How does a protein grip a surface where small hydrophobic side chains lie scattered among charges? That was the problem posed by this site on ornithine aminotransferase from Betaproteobacteria. A helix offered alanines between arginines and glutamates, while a neighboring loop and strand presented backbone groups that would need hydrogen-bond partners once shielded from water.

The target sequence was: MAGGRAAGLFGPGNHGSTFGGNPLACTAALTTLDCIEEEGLLANAERIGALIRQGFAEGLAGTSGVVDIRGHGLMIGVELDRPCGALVAQGLAAGLLINVTGDTVIRLLPPLNFSEADARELVARMLPLIKAFLAG

The starting design, an 88-residue minibinder, was: GYHHYSVEELLNNAIVLRQKAEVLSVEFNHYPIEDPEEFIREAERIRRELREIREELIRRGADARRAIRRILRTEALLEEMERKLRAQ

This is the structural model for those sequences.
């Protein structure tokens, strides 16, 4: 699963090969490239997740009933001041897969290949659902 | 200042500011900082606004212990990034 900003810096794939007949030196070189690629994927997941949470925070800033917005990487939590399990069905009807945890927390876990454009679309589609729920 | 904001408005503004700080933290930890002086100015601005919100919540005796704790963690994060960049 290549993705994020770093995908363009390094080509796809890992190759196991021995350099100069020293397996340890060859392994160290491959491990270094793998670490850089994994750091790029992690950095992208962190960046995209932060953009999503920022979009929710800004879009909900004037909305009553929002307790907190939090998360890690692409795991997103939006805590409301009331039970919100109804959003699961409402989201599904709008083509969104939403989970609710702890009765009051909307939880989203976008796929690792989520683009910045996907993040903007998710926020744009989620905001009216959340606002309508809180207004009713 | 924040003295005219309702408690809910203070809390909502703190959420916005904490998420802005999180974006800076992602940049600091994972990407080159092209303009450290601009980064520091933005981090300082966010930290100052968060402090003002926290102090106002405390002054009013607002029931906001979780929010205040989250604000304090974010202020510390911003201060540490500022300190590290200034040491360069």
């Amino acid at each position: 699963m290549a993705g994020g900003r770093a995908a363009g810096l390094f080509g796809p794939g890992n190759h196991g090969s021995t350099f100069g007949g020293n397996p340890l030196a060859c392994t160290a070189a491959l491990t270094t490239l793998d670490c850089i690629e994994e750091e790029g994927l992690l950095a992208n997941a962190e960046r995209i997740g932060a953009l999503i949470r920022q979009g929710f925070a800004e879009g909900l800033a004037g909305t009553s009933g929002v307790v907190d917005i939090r998360g890690h990487g692409l795991m997103i939590g939006v805590e409301l001041d009331r039970p919100c399990g109804a959003l699961v069905a409402q989201g599904l009807a709008a083509g969104l897969l939403i989970n609710v945890t702890g009765d009051t927390v909307i939880r989203l876990l976008p796929p690792l290949n989520f683009s910045e454009a996907d993040a903007r679309e998710l926020v744009a589609r989620m905001l009216p659902l959340i606002k309508a729920f809180l207004a009713g | 200042g924040y003295h005219h904001y309702s408690v809910e408005e203070l809390l909502n503004n703190a959420i916005v500011l904490r998420q802005k700080a999180e974006v800076l933290s992602v940049e600091f930890n994972h990407y080159p900082i092209e303009d450290p002086e601009e980064f520091i100015r933005e981090a300082e601005r966010i930290r100052r606004e968060l402090r003002e919100i926290r102090e106002e919540l405390i002054r009013r005796g607002a029931d906001a212990r979780r929010a205040i704790r989250r604000i304090l963690r974010t202020e510390a994060l911003l201060e540490e990034m500022e300190r590290k960049l200034r040491a360069q």

All structures and binding outcomes here were computed, not measured. The binder laid its first helix along the site, with two arginines reaching in from its third. Each mutant was made from the best design so far and compared with it.

## Mutant 1: Gln19

Changing glutamine 19 to arginine was predicted to impair binding severely. From the first helix, Gln19 had rested against the target's Arg53, Gln54 and Ala57 and hydrogen-bonded to the backbone of its Ile69. The mutant could not be placed reliably, perhaps because a long, positive side chain fitted poorly beside target Arg53.

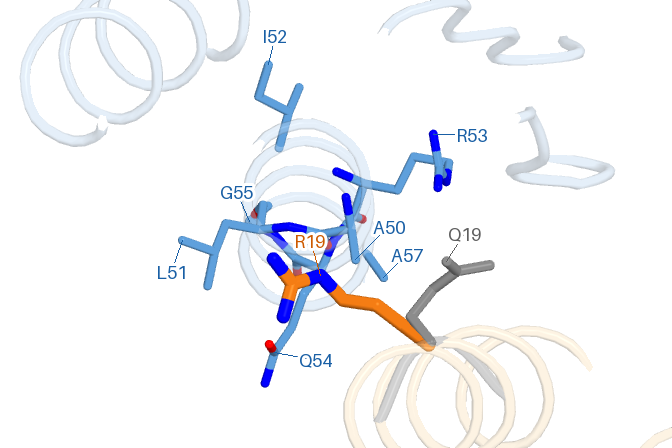
Glutamine 19 (gray) to arginine (orange), overlaid on the earlier pose, with target residues including Arg53, Gln54 and Ala57 in blue. These views use one predicted model apiece and draw its polar contacts as dashes; the text goes by what most predictions agree on, which may be fewer bonds.

## Mutant 2: Arg70

On the binder's third helix, arginine 70 to tyrosine was strongly disfavored by the calculation. The arginine had formed a salt bridge with target Asp68, despite lying near the target's own Arg70. A neutral ring cannot supply that charge pairing, which may be why no dependable complex emerged.

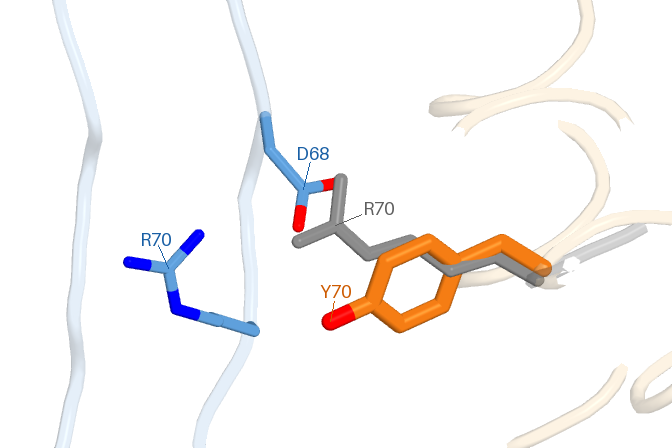
Binder arginine 70 to tyrosine, overlaid on the earlier pose, with target Asp68 and Arg70.

## Mutant 3: Asn12

With asparagine 12 to glycine, predicted binding was greatly reduced. Early in the first helix, Asn12 had touched target Ala61 and hydrogen-bonded to its backbone. Glycine removes the amide and tends to loosen helices, and either effect could have left the binder's position so uncertain.

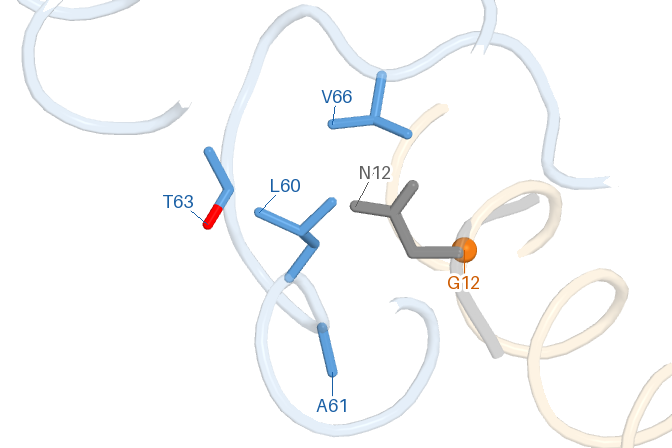
Asparagine 12 to glycine, near target Leu60, Ala61 and Thr63.

## Mutant 4: Glu22

The mutant taking glutamate 22 to glutamine was predicted to bind far worse. Glu22, on the first helix, had made a salt bridge with target Arg53, and its replacement gave no convincing bound arrangement. Since glutamine keeps nearly the same shape, the charge was probably what mattered.

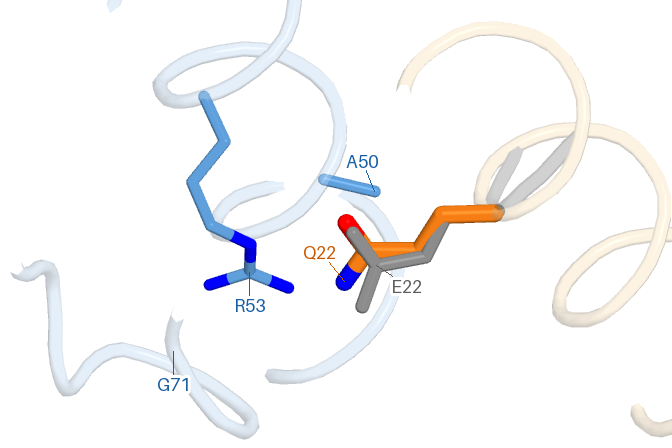
Glutamate 22 to glutamine, overlaid on the earlier pose, with target Ala50 and Arg53.

## Mutant 5: Gln19

Changing glutamine 19 to histidine was predicted to improve binding greatly. His19 kept the contacts with target Arg53, Gln54 and Ala57 and the hydrogen bond to the Ile69 backbone, and now packed against Ile69 too. A compact polar ring apparently filled this space between helix and strand better than glutamine, without arginine's length or persistent charge. This became the best design so far.

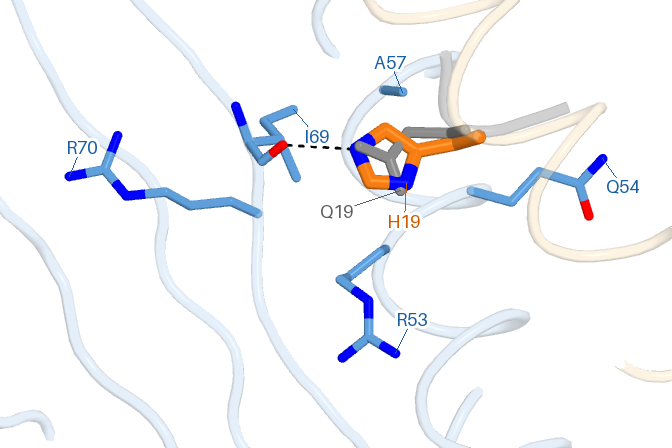
Glutamine 19 to histidine, among target Arg53, Gln54, Ala57 and Ile69.

## Mutant 6: Val16

With His19 in place, valine 16 to tyrosine was heavily disfavored by the calculation. One helical turn from the histidine, Val16 had sat against target Ala57 and Glu58. The mutant had no trustworthy placement, suggesting too little room between the helices for a large ring.

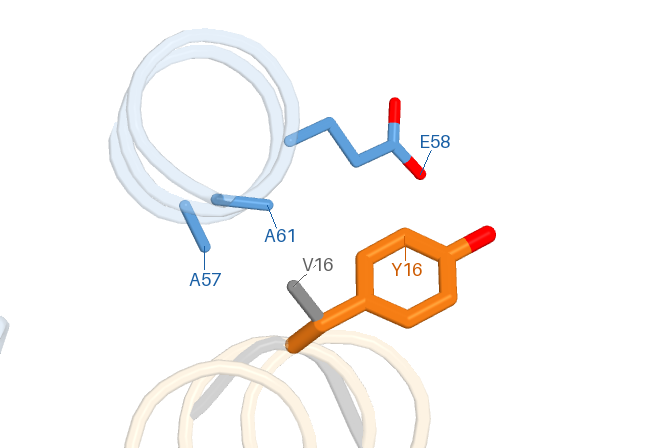
Valine 16 to tyrosine, overlaid on the earlier pose, with target Ala57, Glu58 and Ala61.

## Mutant 7: Asn12

Asparagine 12 to glutamine was predicted to impair binding sharply. The amide was retained, yet the complex became ill-defined. One extra methylene may have carried that group past the spot where asparagine bonded to the backbone of target Ala61.

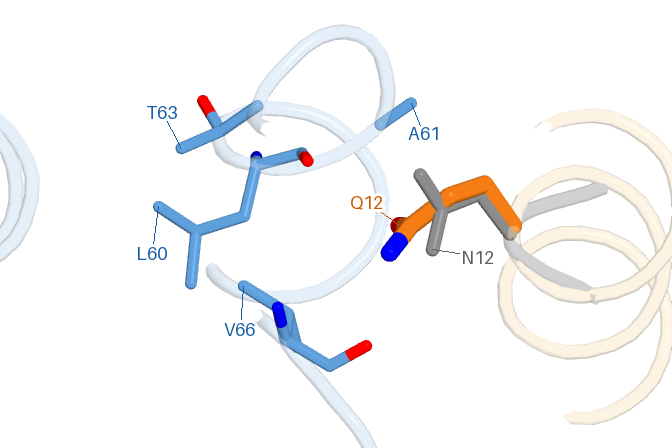
Asparagine 12 to glutamine, overlaid on the earlier pose, near target Ala61 and Thr63.

## Mutant 8: Asn12

The design carrying asparagine 12 to leucine was predicted to bind much worse. Leucine branches like asparagine, but its side chain cannot hydrogen-bond to target Ala61, and no clear binding mode appeared. Together, the three replacements suggested that this position needed both a polar group and a short reach.

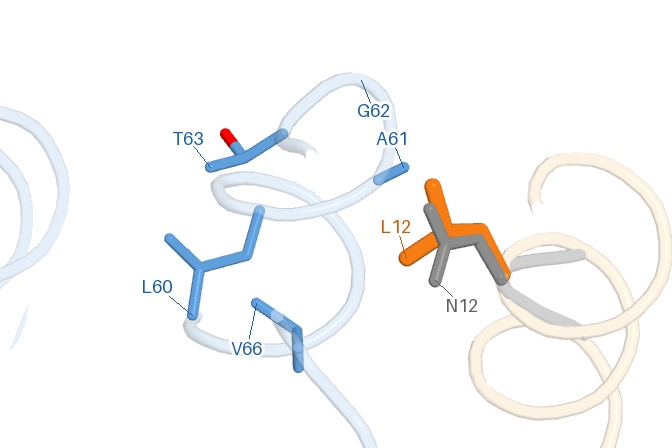
Asparagine 12 to leucine, overlaid on the earlier pose, near target Ala61, Gly62 and Thr63.

## Mutant 9: Val26

Farther along the first helix, valine 26 to leucine reduced predicted binding substantially. Leucine still met target Glu46 and Arg47, but binder Val23 lost contact with target Ala50 and Gln54, and binder His30 with target Ala43. The longer side chain may have propped this end of the helix away.

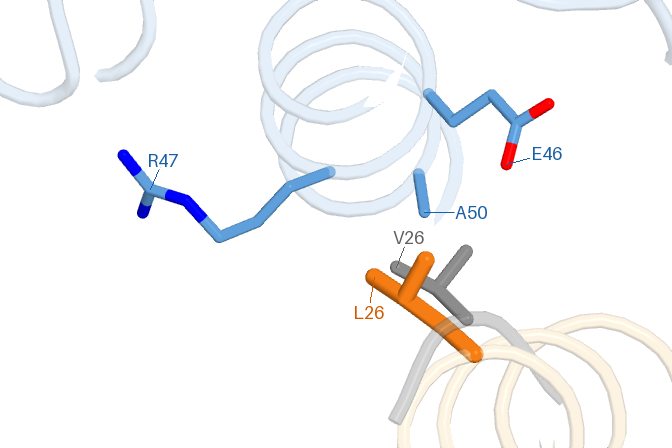
Valine 26 to leucine, with target Glu46, Arg47 and Ala50.

## Mutant 10: Lys20

Lysine 20 to glutamine was strongly disfavored by the calculation. This first-helix lysine had only grazed target Gln54 and Glu58, yet the mutant could not be positioned with confidence. A loose attraction to Glu58 was possible, but the contacts did not explain so large an effect.

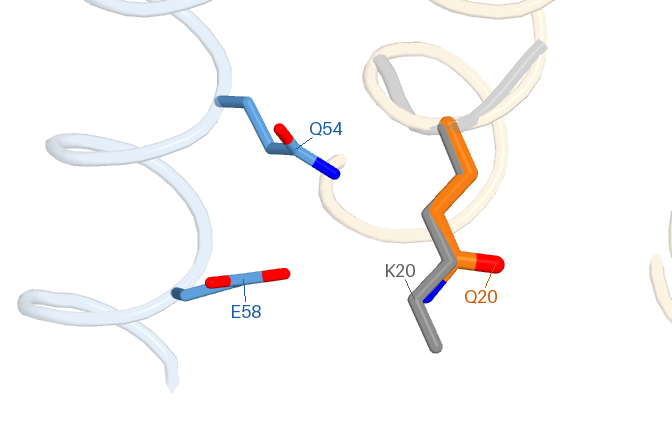
Lysine 20 to glutamine, overlaid on the earlier pose, with target Gln54 and Glu58.

## Mutant 11: Arg70

Binder arginine 70 to tyrosine, now in the His19 design, was again predicted to impair binding severely. Without the arginine that paired with target Asp68, the bound geometry was unresolved. The histidine's extra packing seemed unable to make up for that salt bridge.

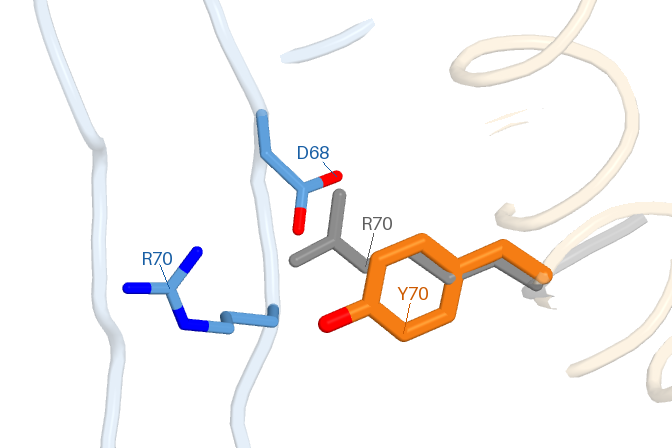
Binder arginine 70 to tyrosine, overlaid on the His19 design's pose, with target Asp68 and Arg70.

## Mutant 12: His30

With histidine 30 to asparagine, at the end of the first helix, predicted binding was reduced. Histidine had leaned on target Ala43 and Glu46. Asparagine kept the first contact and exchanged the second for a hydrogen bond, which, in competition with water, may have been worth less than the ring's packing.

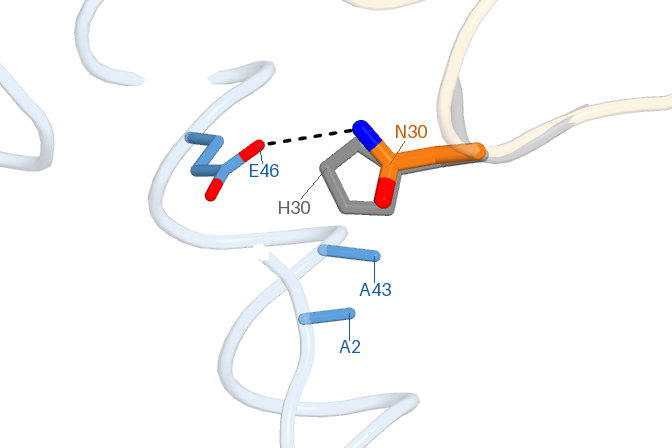
Histidine 30 to asparagine, with target Ala43 and Glu46.

## Mutant 13: Ile15

The mutant changing isoleucine 15 to leucine was predicted to bind worse. Both side chains reached from the first helix to target Asp68 and Ile69, so the contacts offered no clear reason. Isoleucine's branching may simply have matched the strand more closely.

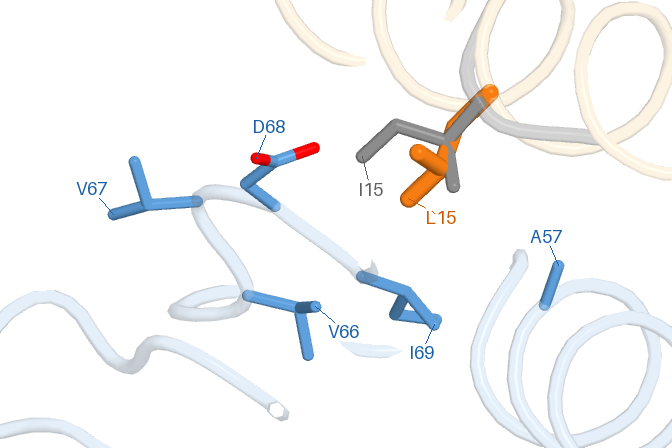
Isoleucine 15 to leucine, with target Ala57, Asp68 and Ile69.

## Mutant 14: Glu9

Glutamate 9 to glutamine was favored by the calculation. Neither residue made lasting contact with the target, leaving the cause uncertain, although removing a charge beside binder Glu8 might have eased repulsion within the first helix. Gln9 joined His19 in the best design so far.

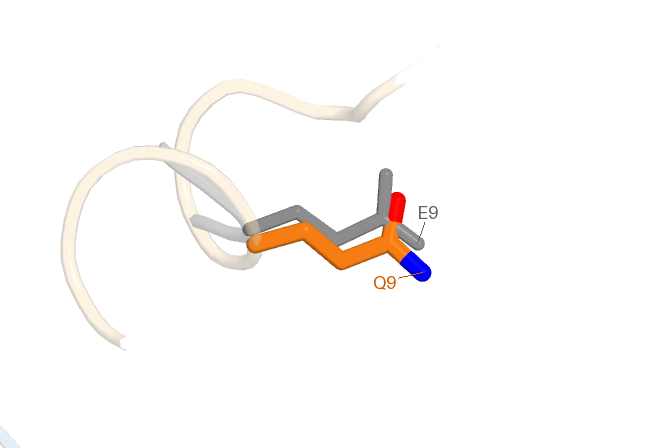
Glutamate 9 to glutamine, with no target residue near enough to show.

## Mutant 15: Leu77

With leucine 77 to isoleucine, on the third helix, predicted binding was essentially unchanged. Neither side chain consistently touched the target. Elsewhere, binder Tyr31 gained a hydrogen bond to the backbone of target Ala43 while binder Ile15 lost its packing against target Asp68, possibly an even trade. The mutation was not kept.

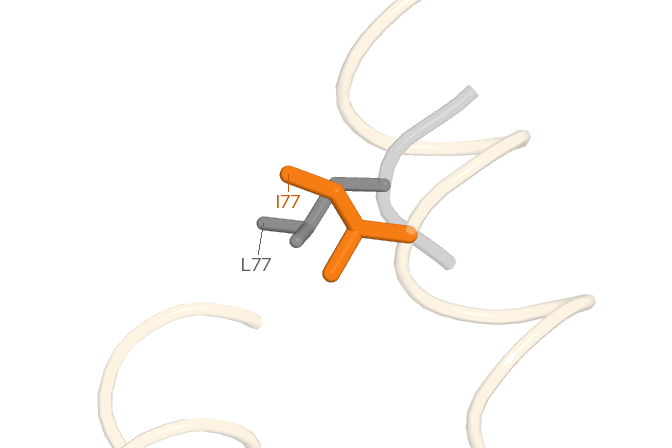
Leucine 77 to isoleucine, with no target residue in range.

## Mutant 16: Leu11

Leucine 11 to lysine was predicted to improve binding. This first-helix position had no persistent target partner before or after, so direct contacts could not account for the gain. Like the mutation at position 9, it made the binder's charge more positive, hinting at a longer-range electrostatic effect. Lys11 was kept.

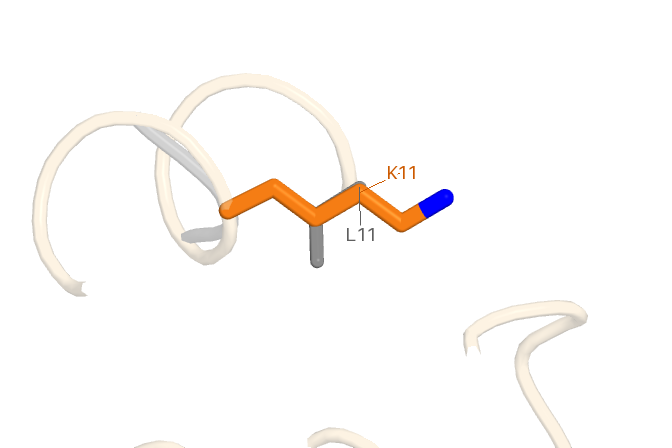
Leucine 11 to lysine, with no target residue close enough to draw.

## What this target wants

The best design overall combined glutamine 19 to histidine, glutamate 9 to glutamine and leucine 11 to lysine, and was predicted to bind far better than the start.

Its sequence was: GYHHYSVEQLKNNAIVLRHKAEVLSVEFNHYPIEDPEEFIREAERIRRELREIREELIRRGADARRAIRRILRTEALLEEMERKLRAQ

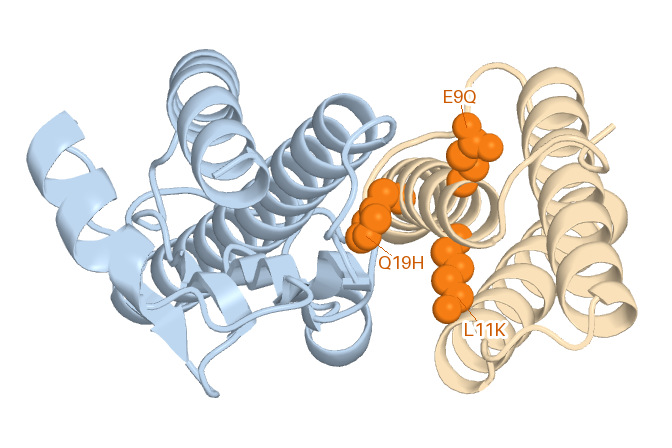
The final complex, with the target pale blue, the binder pale orange, and binder Gln9, Lys11 and His19 as orange spheres.

The predictions favored compact polar side chains that met the target's backbone: histidine at binder position 19, bonding to and packing against target Ile69, and asparagine at 12, bonding to target Ala61 and, in the final complex, Thr63. They also favored opposite charges, with binder Glu22 facing target Arg53 and binder Arg70 facing target Asp68. Binder Glu8, Arg18 and Arg66 added polar links to target Ser64, Asp68 and Glu79 respectively, but were never varied.

Around these anchors, the calculation preferred closely fitting side chains on the binder: isoleucine at 15, valines at 16 and 26, and histidine at 30. For less evident reasons, it also preferred glutamine at 9 and lysines at 11 and 20. The changes it argued against were adding bulk at those valines, putting arginine at 19, altering the reach or polarity of Asn12, and neutralizing either tested salt bridge.